The target is the sulfur carrier subunit of molybdopterin synthase. A nanobody is modelled against a site made of a hydrophobic strand surface, neighbouring loop and helix residues, and the C-terminal tail.

Target sequence: MKRLTVKWFAAYRDATGVTEESVETAAATTADLFAEMTERHPALGGYRRALVAINNEMKDWAAGIGDGDEVLFFPPVAGG

Starting nanobody: QVQLVEYGGGSVQAGGYLRLSCVASGSTISNYYFGWYRQAPGKERELVASIFSDGDTVYADSVKGRFTISRDNAKNTVYLQMNSLKPEDTAVYYCAAENDYDPDDHYWGQGTQVTVSS

In silico complex, binder last:
Amino acid sequence: MKRLTVKWFAAYRDATGVTEESVETAAATTADLFAEMTERHPALGGYRRALVAINNEMKDWAAGIGDGDEVLFFPPVAGG
Amino acid sequence: QVQLVEYGGGSVQAGGYLRLSCVASGSTISNYYFGWYRQAPGKERELVASIFSDGDTVYADSVKGRFTISRDNAKNTVYLQMNSLKPEDTAVYYCAAENDYDPDDHYWGQGTQVTVSS
């Protein structure tokens, strides 16, 4: 089990109702963590365009997460 | 209706620097998050950096430590300071914004060319 901070911005902050939360998890990757967070916050279930960052650096969905990380989920700007 | 205009693009030699500005008009920007995106010929547009309404930032791995995004809400302006430029940074750079509370309230600039010569 590891303890990390999850931060939510934009529509994800609205969907979760919080800007940040402390999470204990066994998830190994950003993808596994996002799936777990969707179970905790069902309103996240409709978002397919998520981006993820660890400690202010963008990562792919296979990236490993560690104890004490700050993990941020946010959407890219729509349209374009 | 918001409009975004990018300034500061141009040509520079590798190792040089440029500062891009994104000036918003038509609304204050305090409730918007911003991103700088870039697209090189034949490549998909990619996010370079984002800055959120609270001032938090994120960076693509390829630019970390070299680029800095910042915002000045009083001037309705977002900046991208680009240091240690590489030929791989050559692209059209776009500023984009979206309202924190309304994803249908989003805007894109027309882009500014950045060219880095070896």

Numbering runs sequentially along each chain, not by an antibody scheme. All structures are predictions, and each outcome comes from comparing computed interfaces rather than from measurement. Every design is built on the incumbent, the best so far, which is initially the starting nanobody.

## Design 1

What does S30R do in CDR1? The modelled interface is essentially unchanged, and the incumbent stays. Neither serine nor arginine makes steady contact with the target, so the added charge apparently finds no partner.

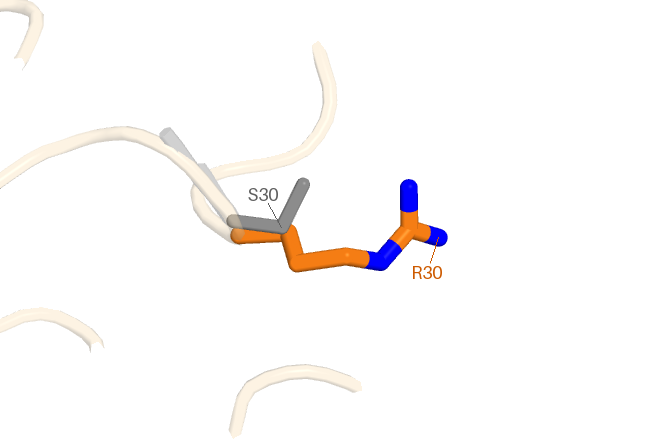
S30R, with no target residue near enough to draw; close-ups show old side chains in gray, new ones in orange and target residues in blue. Only one of the repeated predictions is pictured each time, with dashes for its possible hydrogen bonds; some don't hold up in repeat predictions, and the text doesn't count them.

## Design 2

Does T57S in CDR2 matter? The modelled interface holds level, so the mutation is dropped. Both residues hydrogen-bond to target Asn56 through the backbone, which should not require threonine's methyl group.

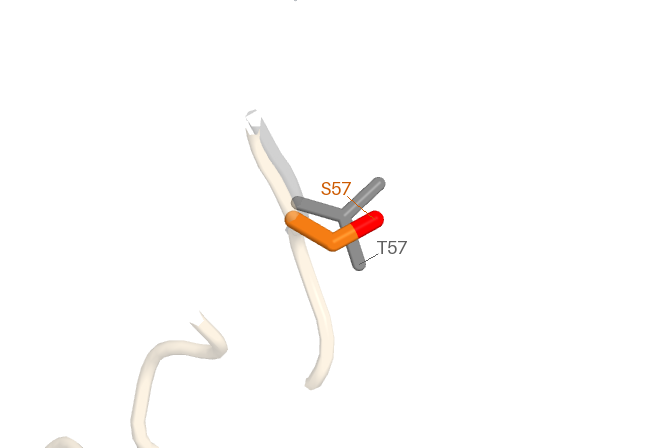
T57S, with no target residue within drawing range.

## Design 3

How do Y33F, D56Y, E98Q and D100L fare, spread over all three CDRs? The modelled interface deteriorates sharply. In the incumbent, Tyr33 and Glu98 hydrogen-bond to the target tail's backbone, while Asp56 and Asp100 form salt bridges with target Lys7 and Arg13. Removing three negative charges may cost too much, but the variant cannot be placed reliably and no mutation can be singled out.

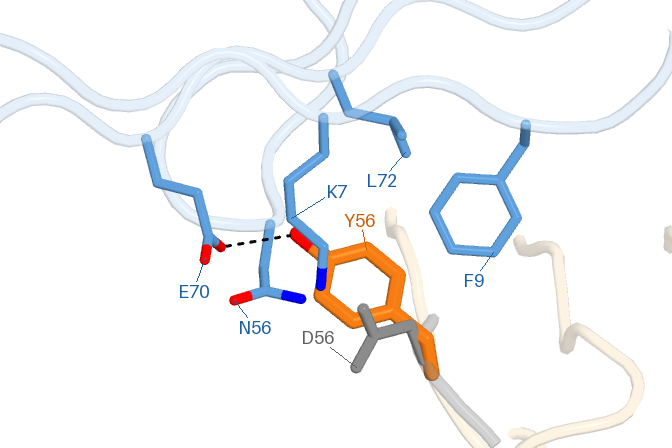
D56Y beside target Lys7, Phe9 and Leu72.

## Design 4

What follows from S50W and V58Q in CDR2, with Y101N and H106L in CDR3? A large deterioration results, leaving the binding geometry uncertain. The incumbent's Val58 rests against target Ala53, Met58 and Phe74, and its Ser50 grazes Phe74; its Tyr101 and His106 meet target Arg13 and Ala78. Polar glutamine and bulky tryptophan may both suit the hydrophobic patch poorly, though neither is tested alone.

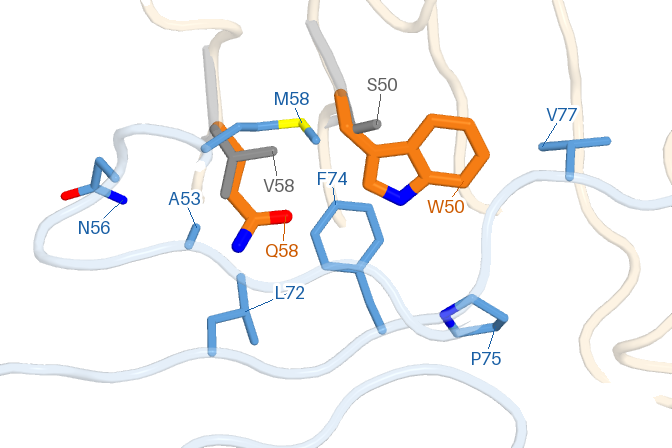
V58Q and S50W, overlaid on the earlier design's pose, near target Ala53, Met58 and Phe74.

## Design 5

What about a ring in CDR2, through T57H? The modelled interface neither improves nor deteriorates appreciably, and threonine stays. Histidine keeps the backbone hydrogen bond to target Asn56, again suggesting that the side chain matters little here.

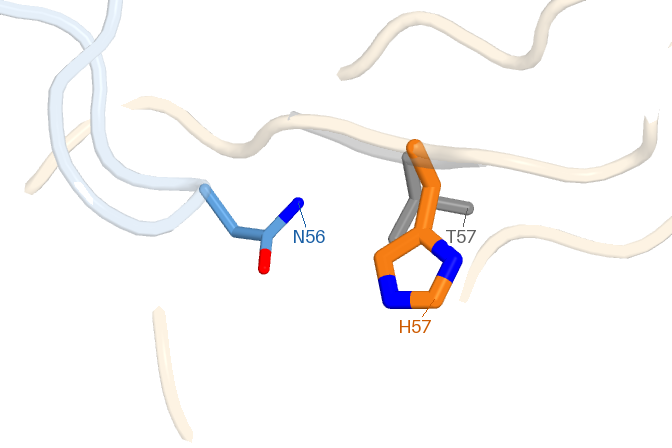
T57H next to target Asn56.

## Design 6

Where do the CDR mutations S30R, D56S, T57A and H106N lead? The modelled interface is about as good as before, and none is retained. Binder Arg30 has no steady contact, and Asn106 lies against target Ala78 as histidine does. Binder Ser56 loses the salt bridge to target Lys7 and only brushes Phe9, while Ala57 hardly reaches target Asn56. That salt bridge therefore seems dispensable.

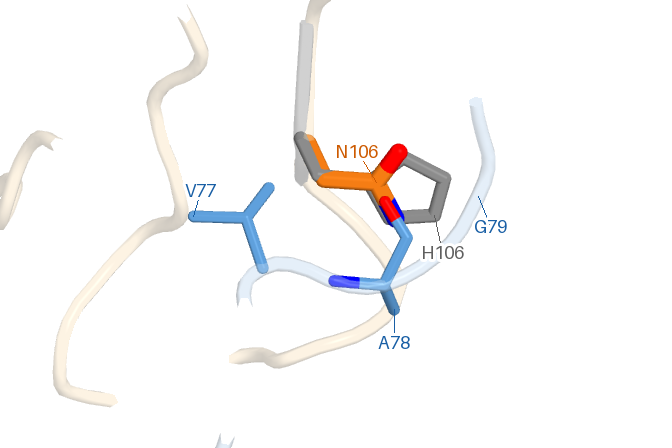
H106N alongside target Val77, Ala78 and Gly79.

## Design 7

How does D56T alone affect CDR2? The modelled interface improves, making this the incumbent. Threonine replaces the salt bridge to target Lys7 with a hydrogen bond and still lies against Phe9. Elsewhere, binder Tyr101 gains packing with target Arg13. A neutral, methyl-bearing side chain plausibly suits the edge of an aromatic patch better than a carboxylate, which is costly to shield from water.

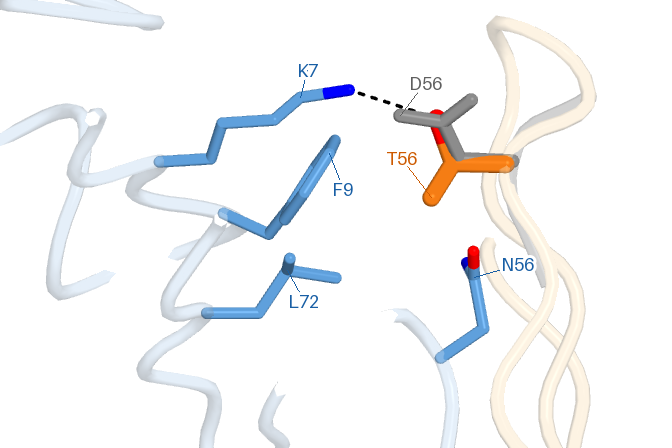
D56T with target Lys7, Phe9, Asn56 and Leu72.

## Design 8

What happens with Y33W, S50R, A96G and E98R across the CDRs? The modelled interface deteriorates severely, and no dependable placement emerges. The incumbent's Tyr33, Ala96 and Glu98 all touch target Val77, with Ser50 near target Phe74. Changing size and charge around that valine probably disrupts its seat, although individual effects cannot be separated.

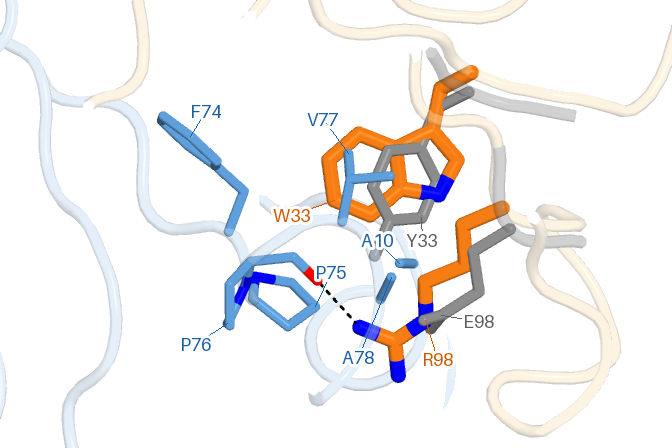
Y33W and E98R around target Ala10 and Phe74 through Ala78.

## Design 9

What does the larger ring of Y59W bring to CDR2? It improves the modelled interface and joins D56T in the incumbent. The backbone-to-backbone hydrogen bonds with target Asn56 and Met58 persist, and the indole adds packing against Asn56 and Glu57. Nearby, binder Val58 reaches target Asn56, and binder Lys64 trades a hydrogen bond to target Asn55's backbone for a salt bridge with Glu57. The broader ring appears to cover this loop more fully.

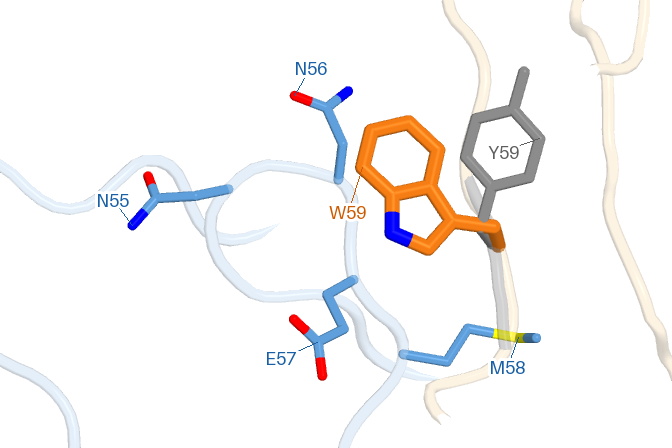
Y59W against target Asn55 through Met58.

## Design 10

How do S50I, D54Y and T57S in CDR2 combine with Y107M in CDR3? The modelled interface deteriorates. Ile50 gains packing with target Phe74 and Val77, position 54 switches from target Phe9 to Arg13, Ser57 keeps its backbone bond, and position 107 remains marginal. However, binder Tyr33 loses its hydrogen bond to target Pro75, and binder Leu47 and Ala96 lose Phe74 and Val77 respectively. The new contacts may come at the expense of better ones.

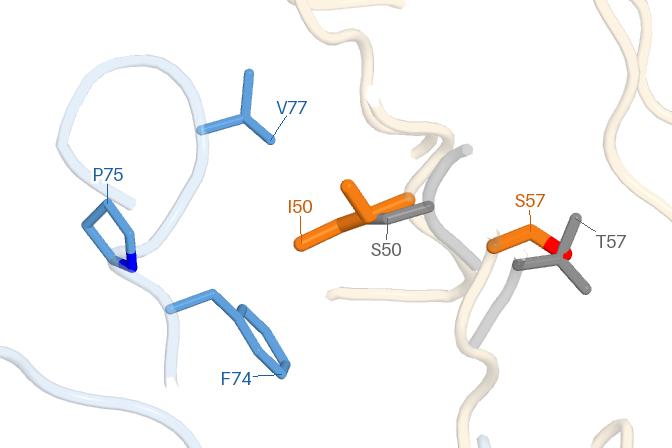
S50I and T57S, with target Phe74, Pro75 and Val77.

## Design 11

What does one hydroxyl, added by F52Y in CDR2, change? It makes the modelled interface deteriorate. Either ring contacts target Phe9 and Phe74, but binder Tyr33, Leu47 and Ala96 suffer the same losses as in design 10, despite gains at the target's tail and Arg13. A polar tip on this hydrophobic patch may shift the binder's seating.

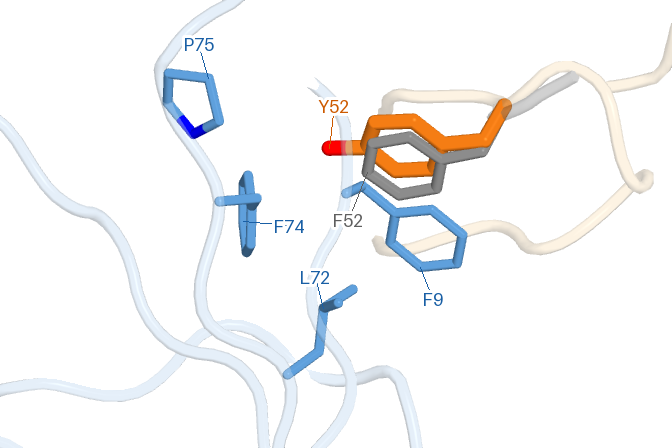
F52Y among target Phe9, Leu72, Phe74 and Pro75.

## Design 12

What comes of D54P and T57L in CDR2, plus A96Y and Y101L in CDR3? Deterioration is steep, with no trustworthy arrangement of the complex. In the incumbent, these positions meet target Phe9, Asn56, Val77 and Arg13 respectively. Tyrosine could crowd Val77 and proline could distort CDR2, but both explanations are conjecture.

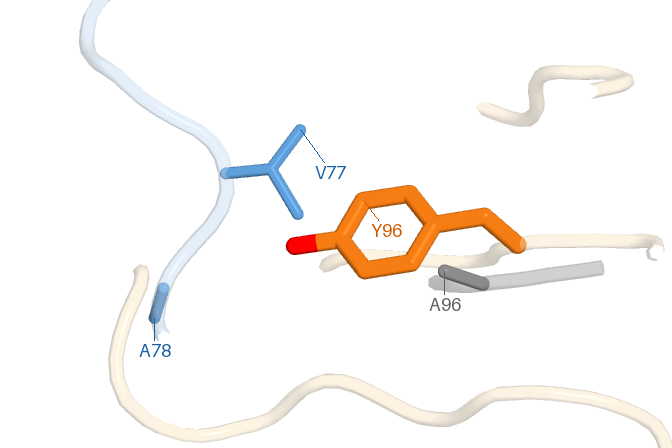
A96Y near target Val77 and Ala78.

## Design 13

How does A97W in CDR3 fare? The modelled interface deteriorates, so alanine stays. Both side chains merely skim target Val77, so the extra bulk buys no packing. At target Arg13, binder Asp100 gains a salt bridge while Tyr101 loses its packing. These contacts do not clearly explain the decline.

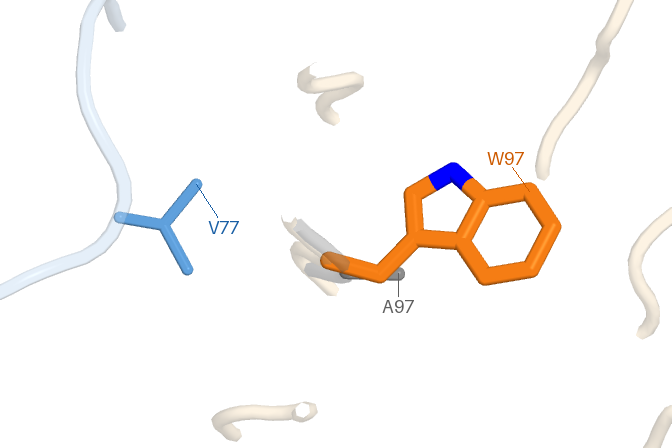
A97W beside target Val77.

## Design 14

Does neutralizing a CDR2 charge with D54Q make a difference? The modelled interface stays roughly even, and the incumbent stands. Glutamine contacts target Phe9 as aspartate does, though binder Tyr101 stops packing with target Arg13. The charge at position 54 seems unimportant.

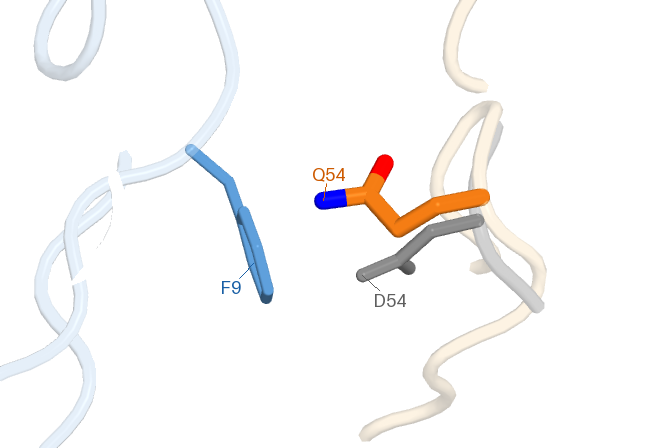
D54Q next to target Phe9.

## Design 15

What is the effect of W59Q in CDR2? The modelled interface deteriorates, and tryptophan is kept. Glutamine preserves the backbone pairing with target Asn56 and Met58 but gives up packing against Asn56 and Glu57. Together with design 9, this suggests that ring surface adds something backbone bonds cannot supply.

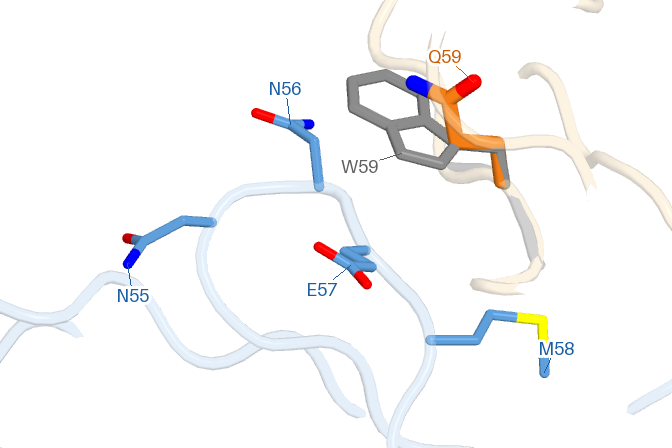
W59Q alongside target Asn55 through Met58.

## Design 16

What if Y33K puts a charge in CDR1? The modelled interface deteriorates greatly. Tyrosine touches target Ala10 and Val77 and hydrogen-bonds to the Pro75 backbone, whereas lysine keeps only Val77. Binder Ala96 and Glu98 also lose that valine, and Leu47 loses target Phe74. A flexible cation is probably a poor substitute for a ring in these nonpolar surroundings.

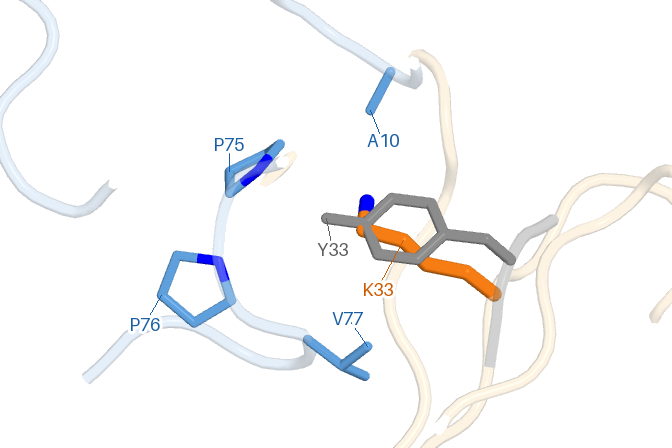
Y33K with target Ala10, Pro75, Pro76 and Val77.

## Design 17

What results from N31D and Y33F in CDR1, T57A in CDR2 and Y101R in CDR3? The modelled interface improves, and all four enter the incumbent. Phe33 exchanges the hydrogen bond to target Pro75 for packing, while retaining Ala10 and Val77. Binder position 31 still lacks steady contact, Ala57 keeps its backbone bond, and Arg101 leaves target Arg13 to graze Asp14.

Elsewhere, binder Tyr37 gains target Gly80 and Glu98 shifts its packing from target Val77 to Ala78, while binder Leu47 and Trp108 lose Phe74 and Val77 respectively. A wholly nonpolar ring may suit position 33, but no single mutation can take the credit.

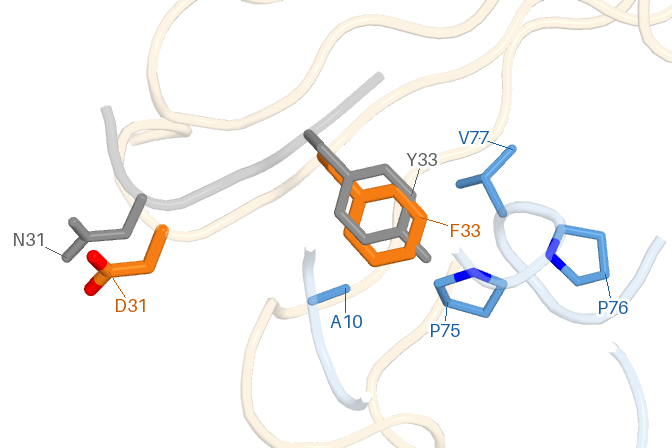
Y33F and N31D, with target Ala10, Pro75, Pro76 and Val77.

## What the target wants

Design 17 is the best overall, with a modelled interface greatly improved over the start. It carries N31D, Y33F, D56T, T57A, Y59W and Y101R.

Final sequence: QVQLVEYGGGSVQAGGYLRLSCVASGSTISDYFFGWYRQAPGKERELVASIFSDGTAVWADSVKGRFTISRDNAKNTVYLQMNSLKPEDTAVYYCAAENDRDPDDHYWGQGTQVTVSS

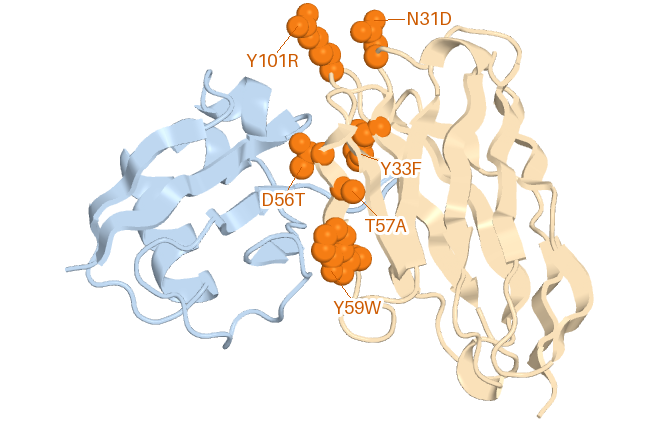
The final complex, with the target pale blue, the binder pale orange and side chains that differ from the start as orange spheres.

The predictions favor a binder that holds three areas. Around the target's tail, they favor phenylalanine or tyrosine at binder position 33, with small Ala96 beside target Val77. Binder Tyr37, Arg45 and Glu98 supply hydrogen bonds to the tail's backbone, and Trp108 adds packing, though none is varied alone. On the target's Phe9 and Phe74 patch, the preferred binder has nonpolar Phe52 and Val58, with neutral Thr56 at the rim. Along target Asn56 to Met58, it combines backbone pairing with the broad ring of Trp59.

Binder positions 30, 54 and 57 tolerate some substitutions. The predictions disfavor lysine at 33, an added hydroxyl at 52, glutamine at 59 and tryptophan at 97. Less certainly, since the evidence comes from combined mutations, they also disfavor extra bulk at 50 or 96 and a polar side chain at 58.